Designing a Minibinder for a Bordetella HPt Domain

The target is an HPt domain-containing protein from Bordetella, possibly a single domain of it. Its binding site is mostly helical, with a hydrophobic patch bordered by charged and polar side chains.

Target sequence: MVHIDTVLSLYPDASIRRRLLEEALAHLHDDLATLRVAVTAGDFRQARQQAHRAKGTVSFLGHVHALPAFDRLAAALDTENAGAVGPSYARVEALLLELEIRLRQHLAAL

Starting minibinder, 82 residues: DIEKLRGQHRYINSLYDRQIAKVEASGDLSPAEKRREISNIKYTRAGSNRLYLRLLRALKDMAGIPDSDDDYDLDADDPDDD

Computed backbone of the complex, before any changes:
């Protein structure tokens, strides 16, 4: 499993790490906001698209243990299973917020 | 550092290419199911590539290197859906 610390180890310069962490954090925040809007609106097609987009962000950051939660949300959205969307989204939201906390912790440690 | 990021990008995109090829070759999926799965993979790829471009532009900005056509990846755009 690739961990965010492992990804950041490719960039030893603190000023570079700071800039990359700031950009990743802002990008993750935007992805979550967009997904939340689509899910709250009940727009299953838009929410499905945004869930896969956010999955790509998380995968690039190496946070791969979170990916099954995105797959569960996407499946609920693909089948329009409204009863499964709420719990699946809540798990994805929690994991994205956890990832934001981890990125902020790396920033604080610089 | 730019070259490390580009290496990451190439590796990750090769994984998406393999996933798409696997779906295309599937004997278990209908044509409609294949199109939906490939669309999902393309949205995931677009999300990964959008972050890559954001980070690449940040690194170039720090180095004083101007943007170039090489920065643009057609797979970073959202695909036509469904």
């Amino acid at each position: 499993m690739v961990h965010i610390d492992t990804v950041l180890s490719l960039y030893p310069d603190a000023s570079i790490r700071r800039r990359l962490l700031e950009e990743a954090l802002a990008h993750l925040h935007d992805d979550l906001a967009t997904l939340r809007v689509a899910v709250t609106a009940g727009d299953f097609r838009q929410a499905r698209q945004q869930a896969h987009r956010a999955k790509g962000t998380v995968s690039f950051l190496g946070h791969v243990h979170a990916l099954p939660a995105f797959d569960r949300l996407a499946a609920a959205l693909d089948t329009e299973n409204a009863g499964a969307v709420g719990p699946s989204y809540a798990r994805v939201e929690a994991l994205l917020l956890e990832l934001e906390i981890r990125l902020r912790q790396h920033l604080a440690a610089l | 550092d730019i070259e490390k990021l580009r290496g990451q990008h190439r590796y990750i995109n090769s994984l998406y290419d393999r996933q798409i090829a696997k779906v295309e070759a599937s004997g278990d999926l209908s044509p409609a199911e294949k199109r939906r799965e490939i669309s999902n993979i393309k949205y995931t790829r677009a999300g990964s590539n959008r972050l890559y471009l954001r980070l690449l532009r940040a690194l170039k900005d720090m180095a004083g290197i101007p943007d170039s056509d090489d920065d643009y990846d057609l797979d970073a755009d959202d695909p036509d859906d469904d």

Binder helix 1 lies near target L10, Y11 and F60, while helix 2 runs from around target R48 and H52 to R19 and L20. The binder's acidic tail approaches the target's arginines. All structures and binding changes here are computed predictions, not measurements.

Each variant is compared with the reference, the best design so far, and its edits carry forward only if predicted binding improves.

Problem: Is T44S expected to enhance or reduce affinity?

Solution: It is expected to enhance it, and the variant becomes the reference. On helix 2, threonine hydrogen-bonds to target H52 and rests against K55. Serine sits lightly here, though it can bond to the H52 backbone. Threonine's branching next to the backbone may suit this helical position poorly.

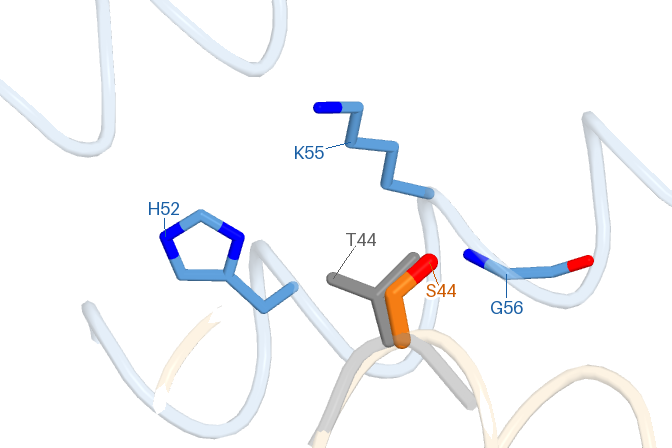
T44S beside target H52, K55 and G56, with the old side chain gray, the new one orange and target residues blue. In every panel, a dashed line is a polar contact in that particular model; the discussion ignores those that don't recur across predictions.

Problem: Does G47D reduce binding to the target?

Solution: No, predicted binding holds. The helix 2 glycine only grazes the target, whereas aspartate hydrogen-bonds to target H27 and T57 and leans on R53. It also approaches target D31, whose like charge may cancel those gains.

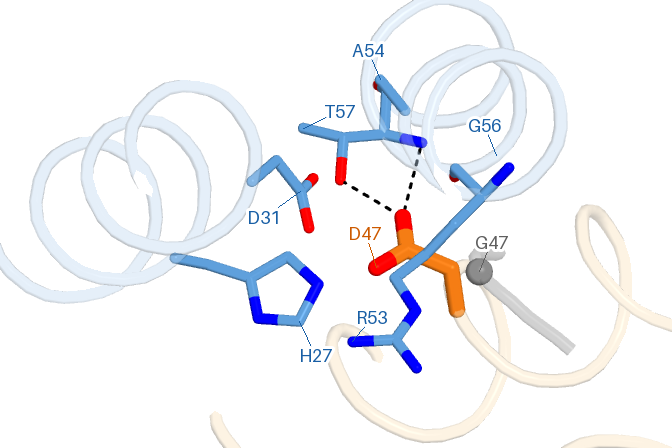
G47D among target H27, D31, R53 and T57.

Problem: What is the call on R36Q: keep, cut or indifferent?

Solution: Indifferent; modelled binding is flat. This helix 2 arginine forms a salt bridge with target D78 but lies near the positive target R48. Glutamine hardly reaches either, perhaps giving up attraction and repulsion together.

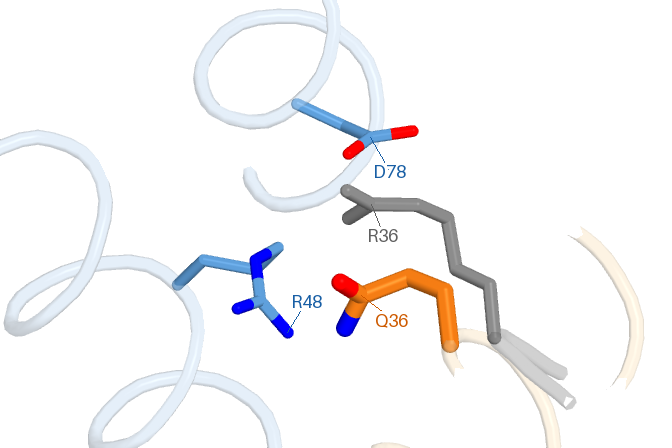
R36Q with target R48 and D78.

Problem: Can I12M be ordered without worrying about losing binding?

Solution: Yes, binding is predicted to improve, and I12M joins the reference. Isoleucine on helix 1 contacts target F60, while methionine reaches both S59 and F60. Its longer, flexible side chain probably covers this surface more fully.

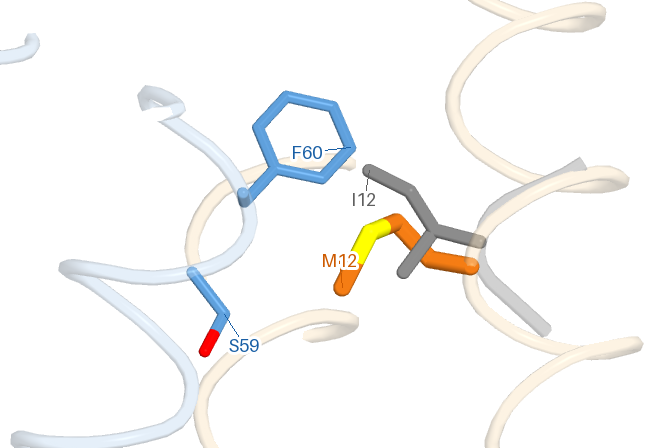
I12M beside target S59 and F60.

Problem: Does D61L push affinity up or down?

Solution: Neither direction, the prediction suggests. Aspartate late in helix 2 forms a salt bridge with target R19, which leucine merely brushes. That charge pair appears dispensable.

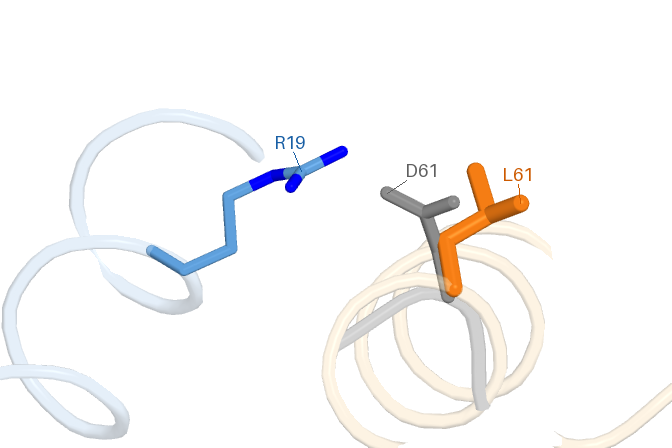
D61L next to target R19.

Problem: Is S44Q expected to be affinity-enhancing or affinity-reducing?

Solution: It is expected to be neither, so serine stays. Glutamine exchanges the hydrogen bond to the target H52 backbone for one to S59 and lies against K55. Since short and long side chains fare alike, threonine's drawback seems more likely to be branching than size.

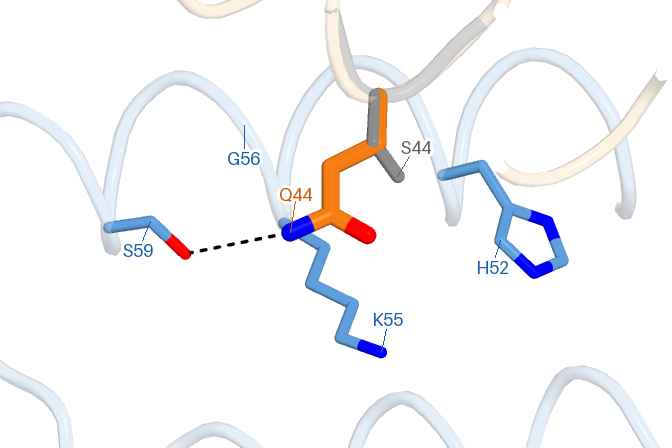
S44Q with target H52, K55, G56 and S59.

Problem: Does A58L reduce binding?

Solution: Yes, it reduces predicted binding. Alanine on helix 2 fits against target R19 and E23, while leucine contacts R19 and L20. Helix 1 is affected too: binder Q8 loses target L10 and Y11 and bonds to the F60 backbone instead. The extra bulk may shift how the binder sits.

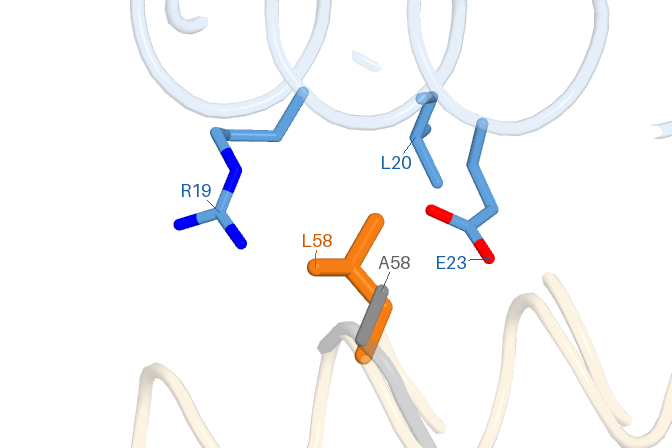
A58L among target R19, L20 and E23.

Problem: Keep, cut or indifferent on N40L+G47D+A58Y+D78E?

Solution: Cut; computed binding worsens greatly. On helix 2, L40 gives up a hydrogen bond to target R48, and Y58 keeps target R19 but loses E23. Binder D47 pairs with target R53 yet lies near D31, while the binder's tail edit D78E removes a salt bridge to R53. Binder K4 also loses its packing against target L10 and Y11. Bulk at position 58 is a plausible contributor given A58L, but these edits cannot be separated.

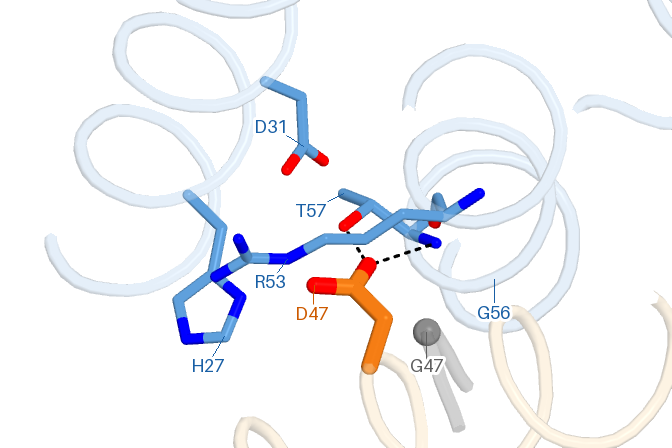
G47D with target H27, D31, R53 and T57.

Problem: Can H9M+K22A+R50A+D75L be ordered without fear of losing binding?

Solution: Yes, binding is expected to improve, and all four edits enter the reference. On helix 1, M9 settles against target F60, which histidine only skimmed. On helix 2, R50A removes a positive charge beside target R53, and nearby binder S48 gains a hydrogen bond to the target G56 backbone. Binder positions 22, on helix 1, and 75, in the tail, have no stable target contact before or after. Better hydrophobic coverage and less repulsion are both plausible, though neither is isolated.

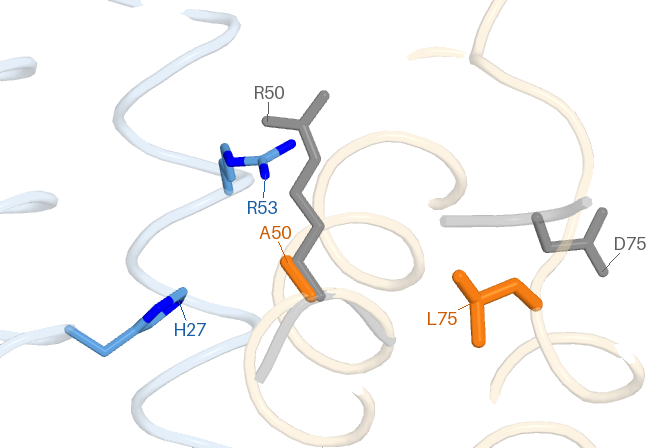
R50A and D75L, with target H27 and R53.

Problem: Which way does A50E move affinity, up or down?

Solution: Neither way, as modelled. Glutamate forms a salt bridge with target R53, which alanine scarcely contacts. Avoiding a positive charge here may matter more than supplying a negative one.

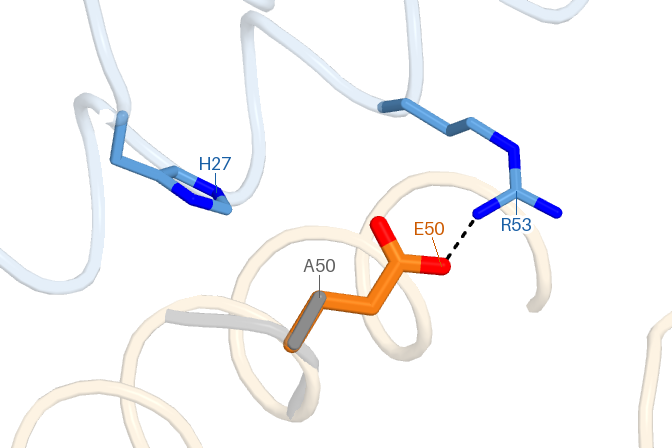
A50E beside target H27 and R53.

Problem: Is A46E+G47S+L51Y+L55I expected to enhance or reduce affinity?

Solution: It is expected to reduce it sharply. All four edits lie on helix 2. Binder E46 gains a salt bridge to target R53, S47 adds hydrogen bonds to target H27 and T57, and I55 retains target L20. Binder L51 had nestled against target H27, F60 and L61; tyrosine loses L61 and extends toward E23, A24 and the L20 backbone. A larger, more polar ring may fit that patch badly, although the other edits could share the blame.

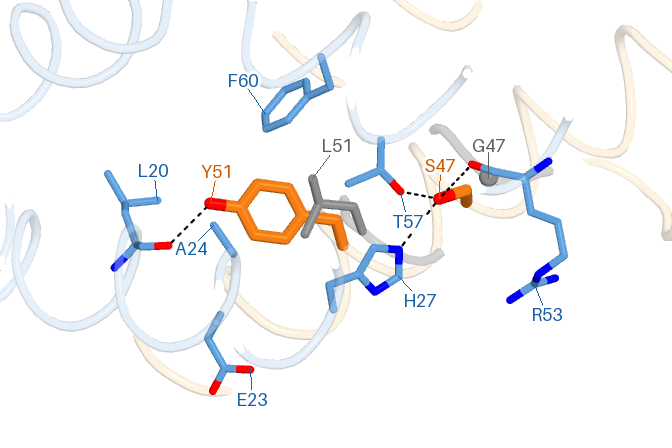
L51Y and G47S among target L20, E23, A24, H27, R53, T57 and F60.

Problem: Does Y43H+D61E+I65L+D67P reduce binding?

Solution: No, computed binding holds. On helix 2, H43 still touches target Q49 but lacks tyrosine's hydrogen bond to it and contact with target H52. Binder E61 preserves the salt bridge to target R19, and loop positions 65 and 67 make no lasting target contact either way.

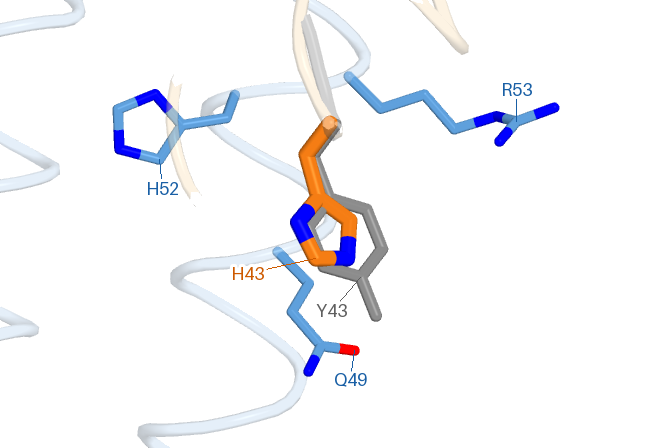
Y43H near target Q49, H52 and R53.

Problem: What is the call on L5I+S39H+N40E+L59A: keep, cut or indifferent?

Solution: Cut; predicted binding is far worse. On helix 1, I5 touches target Y11 but loses the backbone hydrogen bond to it and the contact with F60. On helix 2, A59 largely lets go of target L20, and H39 finds no steady partner. Binder E40 forms a salt bridge with target R48, while binder D82 loses its bridges to R45 and R48. Lost hydrophobic packing and a displaced tail may both contribute.

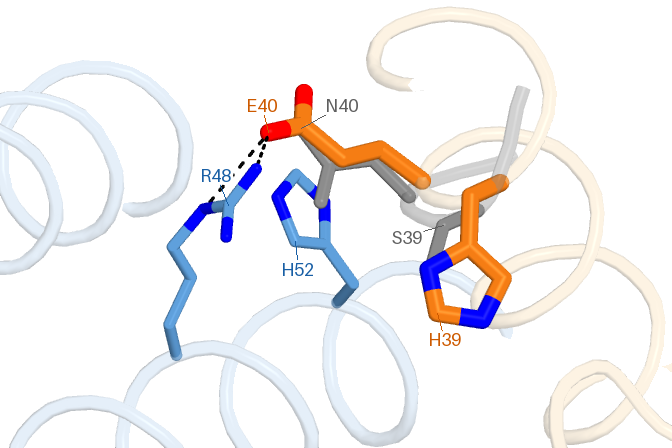
N40E and S39H with target R48 and H52.

Problem: Can G47S be ordered without worrying about losing binding?

Solution: No, binding is predicted to drop. Unlike glycine, serine hydrogen-bonds to target H27, D31, T57 and the R53 backbone, while binder R36 loses its salt bridge to target D78. The contacts do not clearly explain the result, and neither does size alone, since the larger aspartate was tolerated in an earlier reference.

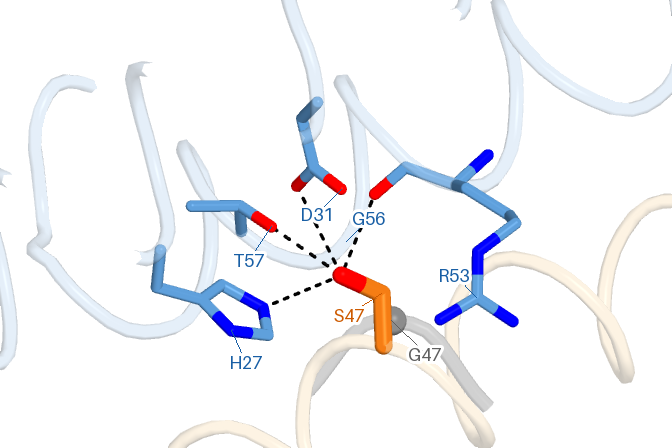
G47S among target H27, D31, R53, G56 and T57.

Problem: Would L55F push affinity up or down?

Solution: Neither, by the prediction. Leucine on helix 2 contacts target L20, and phenylalanine adds E23, A24 and F60. Binder M9 meanwhile loses target F60, so one contact may simply replace another.

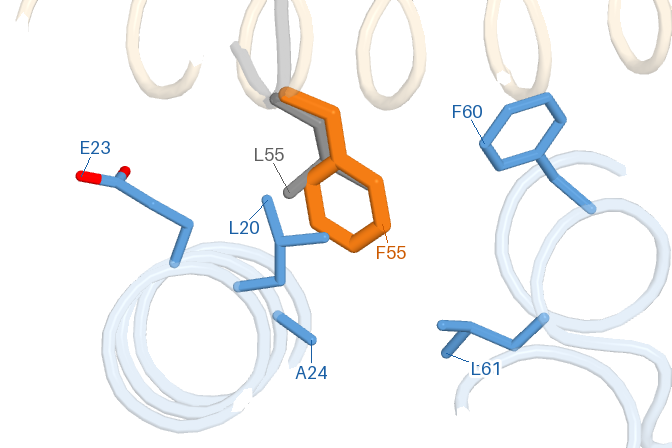
L55F with target L20, E23, A24, F60 and L61.

Problem: Is K4R+A46Y+L51E+A58G expected to be affinity-enhancing or affinity-reducing?

Solution: It is expected to be strongly reducing. The binder cannot be placed reliably, so its new contacts are unknown. In the reference, K4 on helix 1 engages target L10 and Y11. On helix 2, A46 grazes target R53, L51 meets target H27, F60 and L61, and A58 meets target R19 and E23. A charge in the hydrophobic patch and a helix-loosening glycine are reasonable suspects, but neither is tested alone.

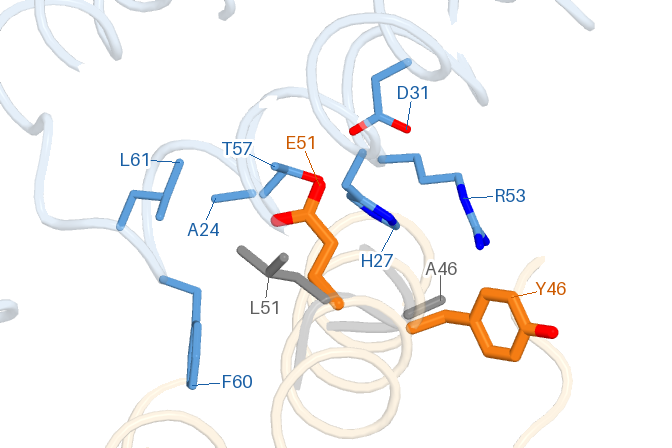
L51E and A46Y laid onto the reference's pose, near target H27, R53, F60 and L61.

The best design overall carries H9M+I12M+K22A+T44S+R50A+D75L. Its predicted binding is far better than the starting design's, and its interface is modelled with confidence.

Final sequence: DIEKLRGQMRYMNSLYDRQIAAVEASGDLSPAEKRREISNIKYSRAGSNALYLRLLRALKDMAGIPDSDDDYDLLADDPDDD

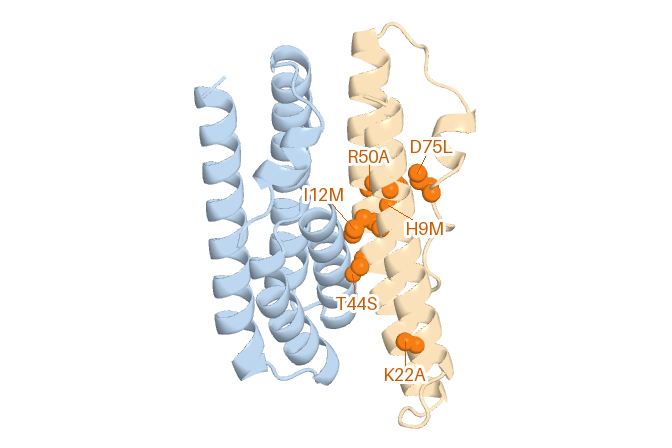
The final complex, with the target pale blue, the binder pale orange and side chains that differ from the start as orange spheres.

The predictions favor a binder that covers target F60, L61 and L20 with hydrophobic side chains: L5, M9 and M12 from helix 1, and L51, Y52, L55 and L59 from helix 2. Position 55 also accepts phenylalanine. Around this core, binder K4 and Q8 hydrogen-bond to target L10 and Y11, binder R54 pairs with target E23 and D30, and binder D82 pairs with target R45 and R48, although none of these is tested alone.

Along helix 2, the predictions favor serine or glutamine at 44, glycine or aspartate at 47, alanine or glutamate at 50, and alanine at 58. They argue against threonine at 44, serine at 47 and bulk at 58. Less certainly, because the evidence comes from combined edits, they disfavor a positive charge facing target R53, tyrosine or glutamate at binder 51, and a shortened side chain at 59. Extra salt bridges and hydrogen bonds do not by themselves ensure better predicted binding.